Interviewer: The binder covers a stretch of beta strands, with neighboring loops and a helix, on the ribonuclease E inhibitor RraB. The target sequence is: MTTPAGSLPDYPDDEDGKALRNIALSGSDMSRPMVVDFAIDASSKSIALACLAAIEDAGFEGQLYQDEDDQRWAVYVAIRMIAEYDGIMRTQKILGELVADHGGTPDGWGTFGNVDGAQ

The starting nanobody, numbered sequentially rather than by an antibody scheme, is: QVQLVESGGGLVQAGDSLRLACAASGITSKRYIRGWFRQAPGKEREYIARIFGGDDGEYYADSVKGRYTISRDNAKNTAYLQMNSLKPEDTANYYCAARRIGHRPSYYFNNSYWGQGTQVTVSS

Predicted complex (target, then binder):
Amino acid sequence: MTTPAGSLPDYPDDEDGKALRNIALSGSDMSRPMVVDFAIDASSKSIALACLAAIEDAGFEGQLYQDEDDQRWAVYVAIRMIAEYDGIMRTQKILGELVADHGGTPDGWGTFGNVDGAQ
Amino acid sequence: QVQLVESGGGLVQAGDSLRLACAASGITSKRYIRGWFRQAPGKEREYIARIFGGDDGEYYADSVKGRYTISRDNAKNTAYLQMNSLKPEDTANYYCAARRIGHRPSYYFNNSYWGQGTQVTVSS
Repeated sequence: MTTPAGSLPDYPDDEDGKALRNIALSGSDMSRPMVVDFAIDASSKSIALACLAAIEDAGFEGQLYQDEDDQRWAVYVAIRMIAEYDGIMRTQKILGELVADHGGTPDGWGTFGNVDGAQ
Repeated sequence: QVQLVESGGGLVQAGDSLRLACAASGITSKRYIRGWFRQAPGKEREYIARIFGGDDGEYYADSVKGRYTISRDNAKNTAYLQMNSLKPEDTANYYCAARRIGHRPSYYFNNSYWGQGTQVTVSS
């Protein structure tokens, strides 16, 4: 599948928009779902566990991660979705609201996309 | 420069197990998420599993939950996919992938790397 350059959405020129543009230019079909990992930063394990519990209580699938280099904790939330700008920003807001009272903050997102490796 | 090389594919019978390996060079330990995808002829690429650097960072697609296990050996820079109770529907070319884990979306620019694939064929 190919995505002509003139058919790409006009993504905003912020970090989230730049990431979406890069995913599209790398060959992903932005009209089809992909698994997106949203990150939540936490300053301690106890904060990360509280965030994870809130995320799971809301019906999302979350996982703990501890950064090897700085020992900071994160919760990653895997969501299969169409990666549109408004949806990405809304999802970050929803997750942020779920974890704010527990000390968590949204910390970006990432994805492998949905293209095969041959392209 | 990151390079990923899959191995362990082959022809097996329904009910068999296989273990795929994805050897990497140029990856710095636990800084990379390791993933597996598959593509059957005429079908779109299917997300299978990924693992973070920690013990509990696994995610599996519903189609393989309970049958597949992803793991990693950071000393060998190798990710594994243990596939049990294989079905003819699991026949596909299996690709491993790696992308940088980190903060903020800009961390992911140009960080996804892919192997060339290894064929798994499951006969009934």

What is that surface like?

Designer: It mixes acidic side chains with exposed aromatic rings, and the nanobody meets it with its three CDR loops and some framework. All structures and outcomes here are computed predictions, so real binding may differ.

Interviewer: What does proline 105 to leucine do in CDR3?

Designer: It is level with the template, our best design so far, and is not kept. The binder's proline rests against target Gly108, whereas leucine only grazes target Glu15, so its bulk seems to find little use.

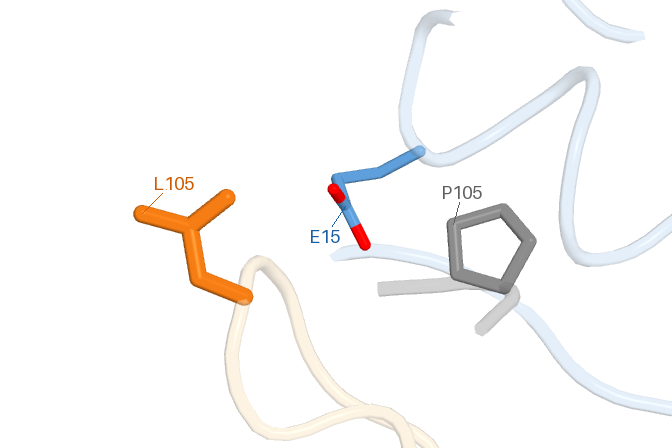
Proline 105 to leucine near target Glu15, with the old binder overlaid on the new pose, the old side chain gray, the new one orange and the target's residues blue. Each close-up shows one of several predicted models, with close polar atoms joined by dashes; some don't hold up in repeat predictions, and the text doesn't count them.

Interviewer: And arginine 104 to valine?

Designer: The calculation has no preference, so arginine stays. A backbone hydrogen bond to target Asp107 gives way to a faint contact, while binder Tyr107 meets target Asn22, perhaps compensating.

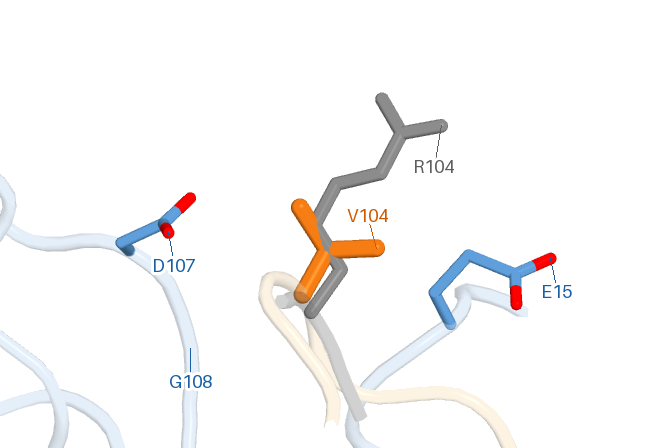
Arginine 104 to valine, with target Glu15, Asp107 and Gly108.

Interviewer: What about isoleucine 101 to valine in the same loop?

Designer: It is about equal by the score, and the template stands. Both side chains lie against target Tyr65 and Tyr76, suggesting that the smaller hydrophobic group suffices.

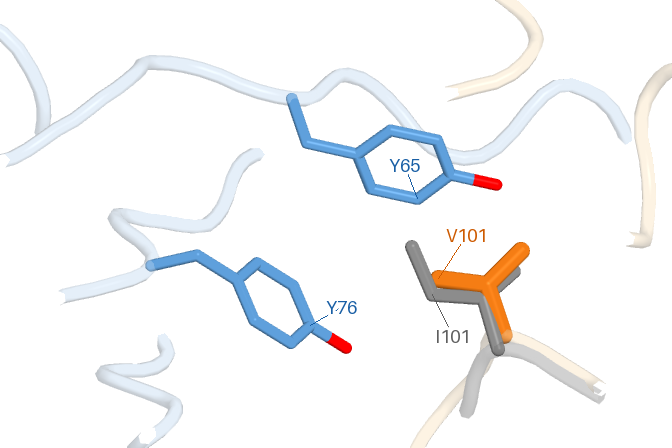
Isoleucine 101 to valine, with target Tyr65 and Tyr76.

Interviewer: In CDR2, how does glutamate 58 to aspartate fare?

Designer: It is computed to be unfavorable. Aspartate sits more snugly against target Gln63, but the pose moves, binder Arg50 loses its hydrogen bond to that glutamine, and contacts with target Val35 and Val115 are lost. The local gain may cost more elsewhere.

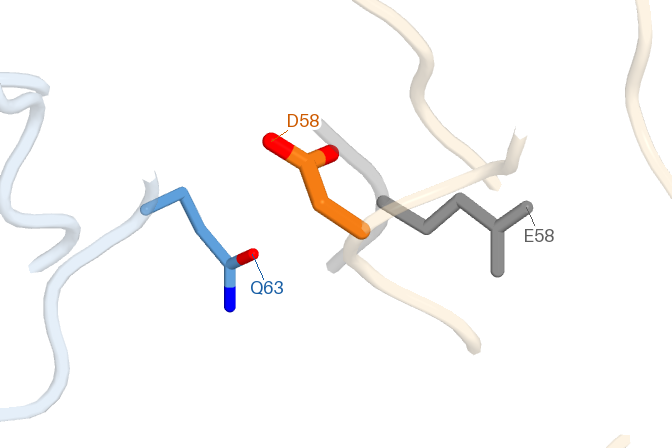
Glutamate 58 to aspartate, with target Gln63.

Interviewer: And aspartate 55 to serine, also in CDR2?

Designer: This variant is predicted to bind more tightly and becomes the template. Aspartate has no stable partner, whereas serine hydrogen-bonds to the backbone of target Leu64 and touches target Tyr65. A small, neutral hydroxyl probably approaches this acidic surface more easily than a carboxylate.

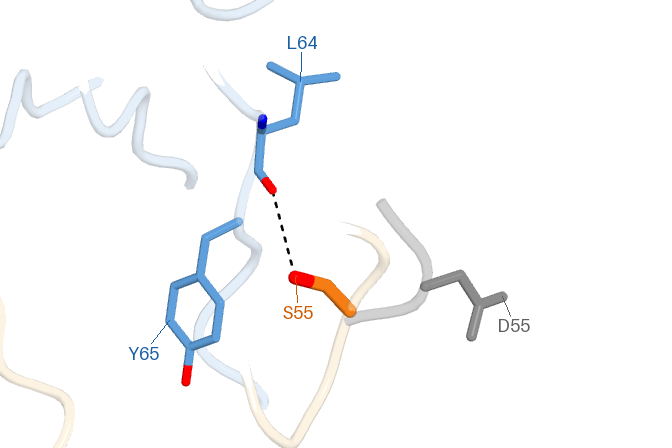
Aspartate 55 to serine, with target Leu64 and Tyr65.

Interviewer: What happens with proline 105 to asparagine plus serine 112 to isoleucine, in CDR3?

Designer: The pair is far inferior by the score. Position 105 has no lasting contact in either this template or the variant, and isoleucine presses against target Phe112, which serine merely brushes. These contacts don't explain the drop, and neither mutation can be blamed alone.

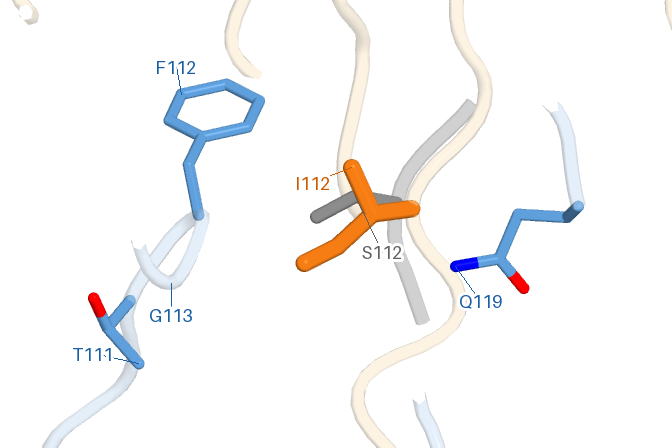
Serine 112 to isoleucine, with target Thr111, Phe112 and Gly113.

Interviewer: What about arginine 50 to lysine in CDR2?

Designer: It is strongly disfavored by the calculation. Lysine preserves the salt bridge to target Asp37 but loses the hydrogen bond to target Gln63. Charge alone appears insufficient: arginine's broad guanidinium group can serve both partners at once.

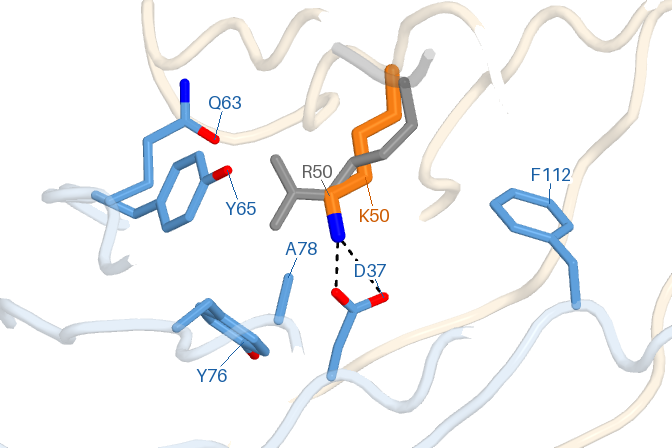
Arginine 50 to lysine, with target Asp37, Gln63, Tyr76 and Phe112.

Interviewer: And arginine 99 to threonine in CDR3?

Designer: The variant is predicted to bind much more weakly. Arginine pairs with target Asp37, hydrogen-bonds to the backbone of target Gly110, and lies along the target from there to Phe112. Threonine only skims that phenylalanine and the binder shifts, probably because a short, neutral side chain cannot span the site.

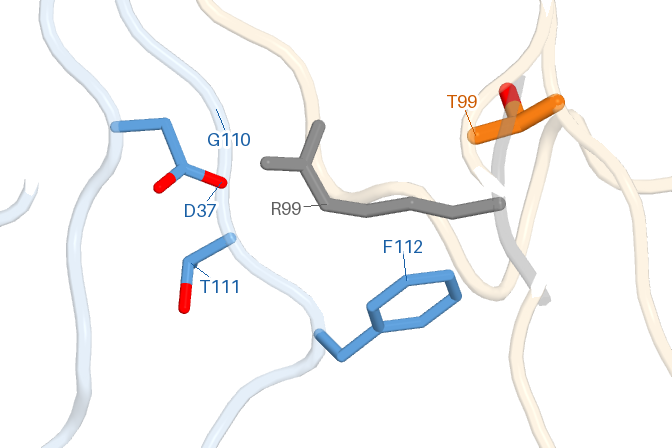
Arginine 99 to threonine, with target Asp37, Gly110, Thr111 and Phe112.

Interviewer: How about arginine 99 to glutamate?

Designer: That is computed to be highly unfavorable. The binder cannot be placed reliably, so its new contacts are unknown. Replacing the positive partner of target Asp37 with another acid plausibly turns attraction into repulsion.

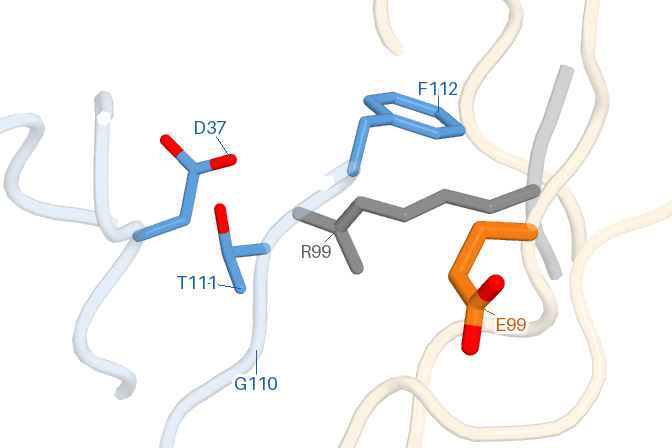
Arginine 99 to glutamate, with target Asp37, Gly110, Thr111 and Phe112.

Interviewer: What does glycine 54 to aspartate do in CDR2?

Designer: It is computed to be roughly neutral, so glycine stays. Where glycine lightly touches target Glu68, aspartate brings a like charge close, and binder Arg99 loses its hydrogen bond to target Gly110. The contacts don't explain why this is tolerated.

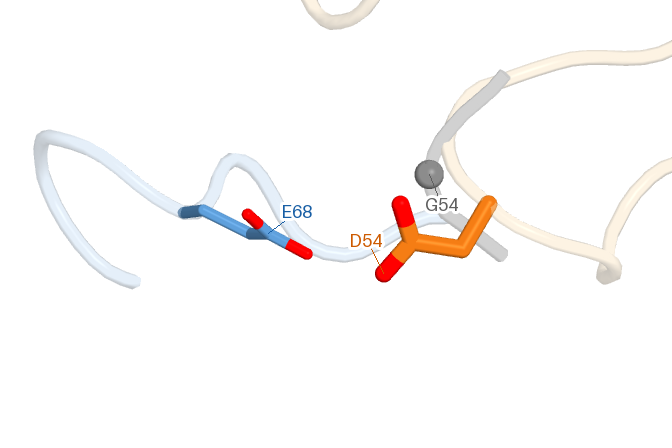
Glycine 54 to aspartate, with target Glu68.

Interviewer: And glycine 35 to leucine in CDR1?

Designer: It is heavily disfavored by the calculation, and no dependable pose emerges. Glycine is just within reach of target Phe112, which binder Ile33, Phe37 and Ala97 surround. Leucine may fill space that the target's ring needs, or disturb the nanobody itself.

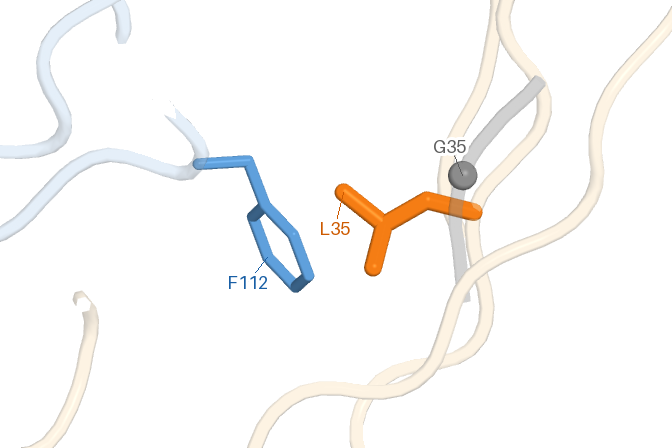
Glycine 35 to leucine, with target Phe112.

Interviewer: What about arginine 50 to threonine together with glycine 102 to lysine?

Designer: This variant is far inferior by the score. Threonine trades the bonds to target Asp37 and Gln63 for contact with target Phe112, and the pose changes. In CDR3, lysine retains glycine's backbone hydrogen bond to target Tyr76. Losing arginine is a likely cause, given the earlier result at position 50, but the pair doesn't separate the effects.

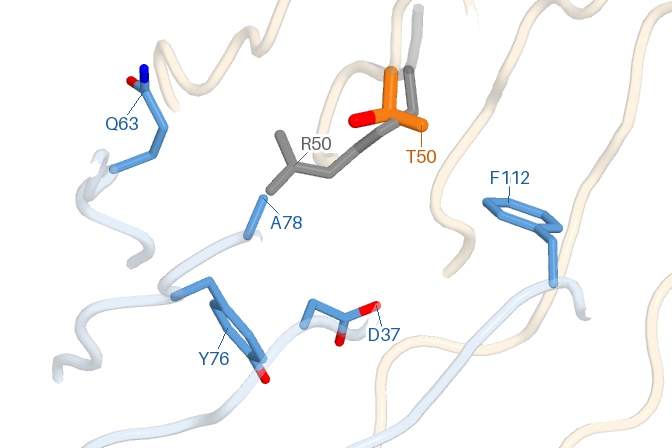
Arginine 50 to threonine, with target Asp37, Gln63 and Phe112.

Interviewer: How does arginine 99 to phenylalanine fare?

Designer: It is predicted to bind far more weakly, with no trustworthy placement of the binder. A phenyl ring offers bulk but cannot reproduce the salt bridge to target Asp37 or the hydrogen bond to target Gly110, which may account for the loss.

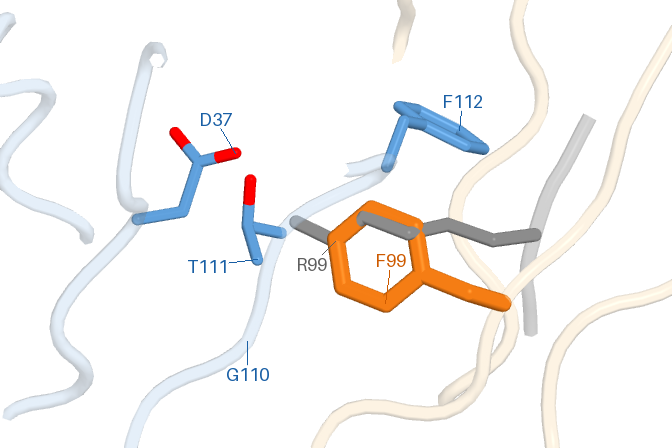
Arginine 99 to phenylalanine, with target Asp37, Gly110, Thr111 and Phe112.

Interviewer: And serine 112 to glycine?

Designer: It is disfavored by the calculation. Serine's light contact with target Thr111 and Phe112 disappears, as does the hydrogen bond from binder Asn110 to that threonine's backbone. New contacts form elsewhere, but glycine may leave this end of CDR3 too flexible.

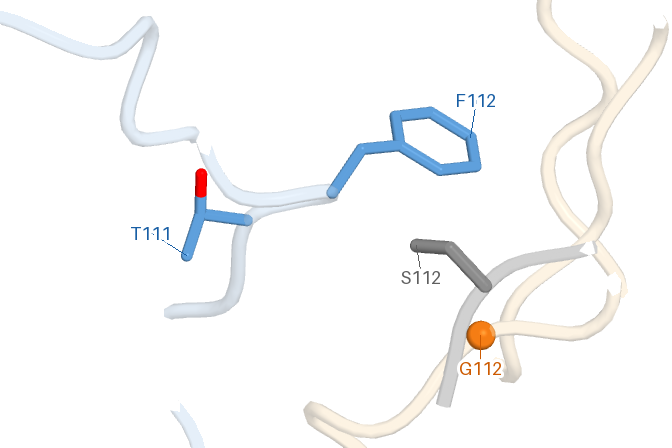
Serine 112 to glycine, with target Thr111 and Phe112.

Interviewer: What does glutamate 58 to threonine do?

Designer: It is superior by the score and joins Ser55 in the template. Both residues only graze target Gln63, and binder Gly102 loses its hydrogen bond to target Tyr76, so the contacts offer no clear explanation. Shedding a negative charge near an acidic target may help, something aspartate at this position does not achieve.

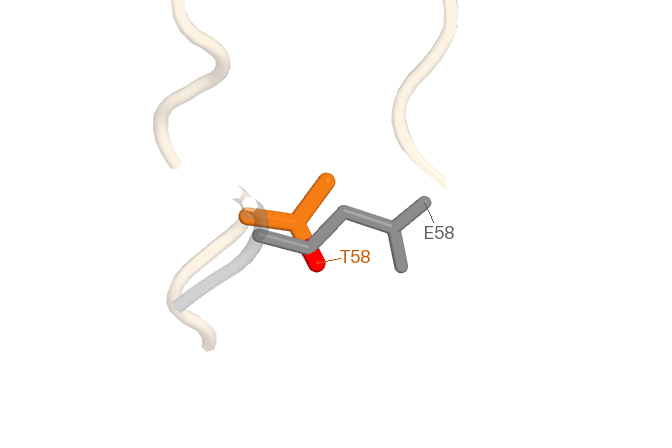
Glutamate 58 to threonine, with no target residue near enough to be drawn.

Interviewer: What about phenylalanine 109 to glycine in CDR3?

Designer: Predicted binding is essentially unchanged, and the template stands. The ring has no consistent target partner, and glycine only brushes target Thr111, so there seems little to lose or gain.

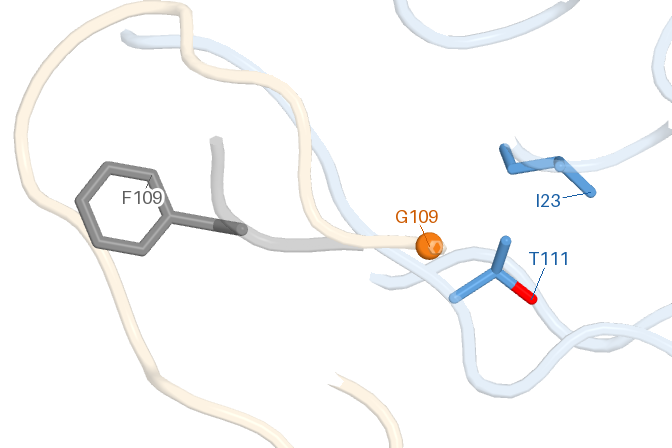
Phenylalanine 109 to glycine near target Ile23 and Thr111, with the old binder overlaid on the new pose.

Interviewer: And arginine 99 to phenylalanine on the template that now carries Thr58?

Designer: It is again computed to be very unfavorable. This time the ring settles against target Phe112 in a shifted pose, but arginine's bonds to target Asp37 and Gly110 are gone, and binder Arg50 loses its hydrogen bond to target Gln63. Aromatic contact apparently cannot replace that polar network.

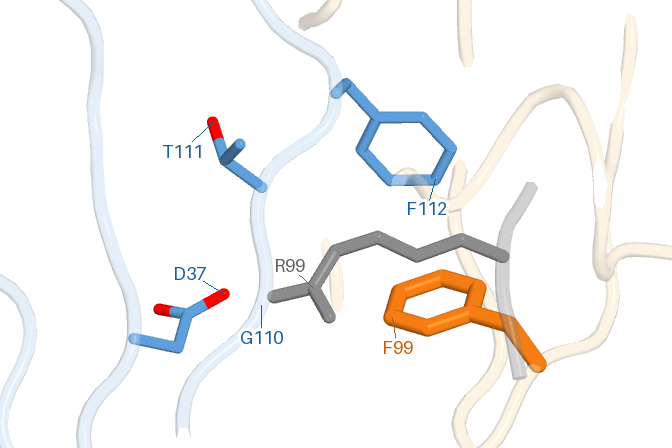
Arginine 99 to phenylalanine, with target Asp37, Gly110, Thr111 and Phe112.

Interviewer: What happens with glycine 102 to proline plus histidine 103 to lysine?

Designer: The pair is favored by the calculation, and both enter the template. Proline restores the backbone hydrogen bond to target Tyr76, which glycine now scarcely reaches, and nestles against target Tyr76, Trp109 and Gly110. Lysine exchanges histidine's hydrogen bond to target Asp107 for a salt bridge with target Asp67, while binder Arg104 regains its backbone bond to target Asp107. Proline may stiffen the loop while lysine complements the acidic surface, but neither can take the credit alone.

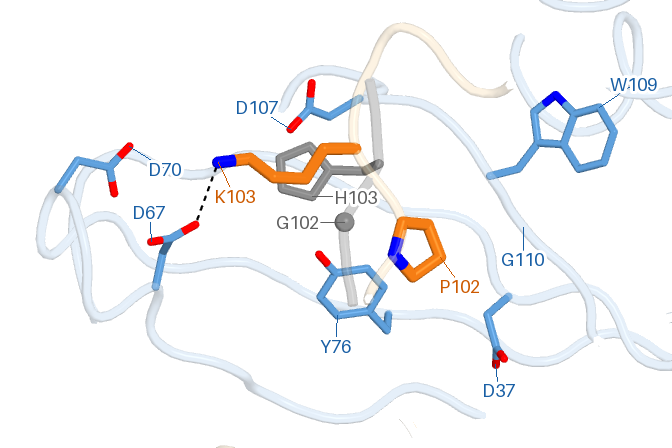
Glycine 102 to proline and histidine 103 to lysine, with target Asp67, Tyr76, Asp107, Trp109 and Gly110.

Interviewer: Which design is best overall?

Designer: The one carrying aspartate 55 to serine, glutamate 58 to threonine, glycine 102 to proline and histidine 103 to lysine. It is far superior to the start by the score, and its interface is predicted with confidence. Its sequence is: QVQLVESGGGLVQAGDSLRLACAASGITSKRYIRGWFRQAPGKEREYIARIFGGSDGTYYADSVKGRYTISRDNAKNTAYLQMNSLKPEDTANYYCAARRIPKRPSYYFNNSYWGQGTQVTVSS

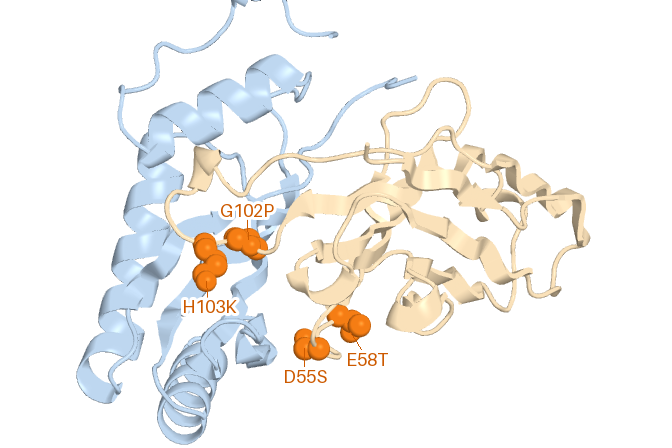
The whole final complex, with the target pale blue, the binder pale orange and the side chains that differ from the start as orange spheres.

Interviewer: So what does this target want from a binder?

Designer: Above all, the predictions favor arginines at binder positions 50 and 99. Both pair with target Asp37 and add a hydrogen bond, and every variant replacing either falls far behind, even with lysine at 50.

They also favor a hydrophobic cradle for target Phe112, formed by binder Ile33, Phe37, Ala97 and Trp114, with Gly35 apparently leaving room. Binder Phe52 and Ile101 cover target Tyr65 and Tyr76, and valine serves about as well at 101. Around this core, the preference is for small, neutral hydroxyl side chains at binder positions 55 and 58, proline with lysine at 102 and 103, and the original serine at 112. Positions 104, 105 and 109 tolerate the single mutations tried, without benefit.

The predictions argue against bulk at binder position 35, glycine at 112, and acids at 55, 58 and especially 99, although an acid is tolerated at 54. They also warn against gaining a closer local contact at the expense of the bonds the two arginines make.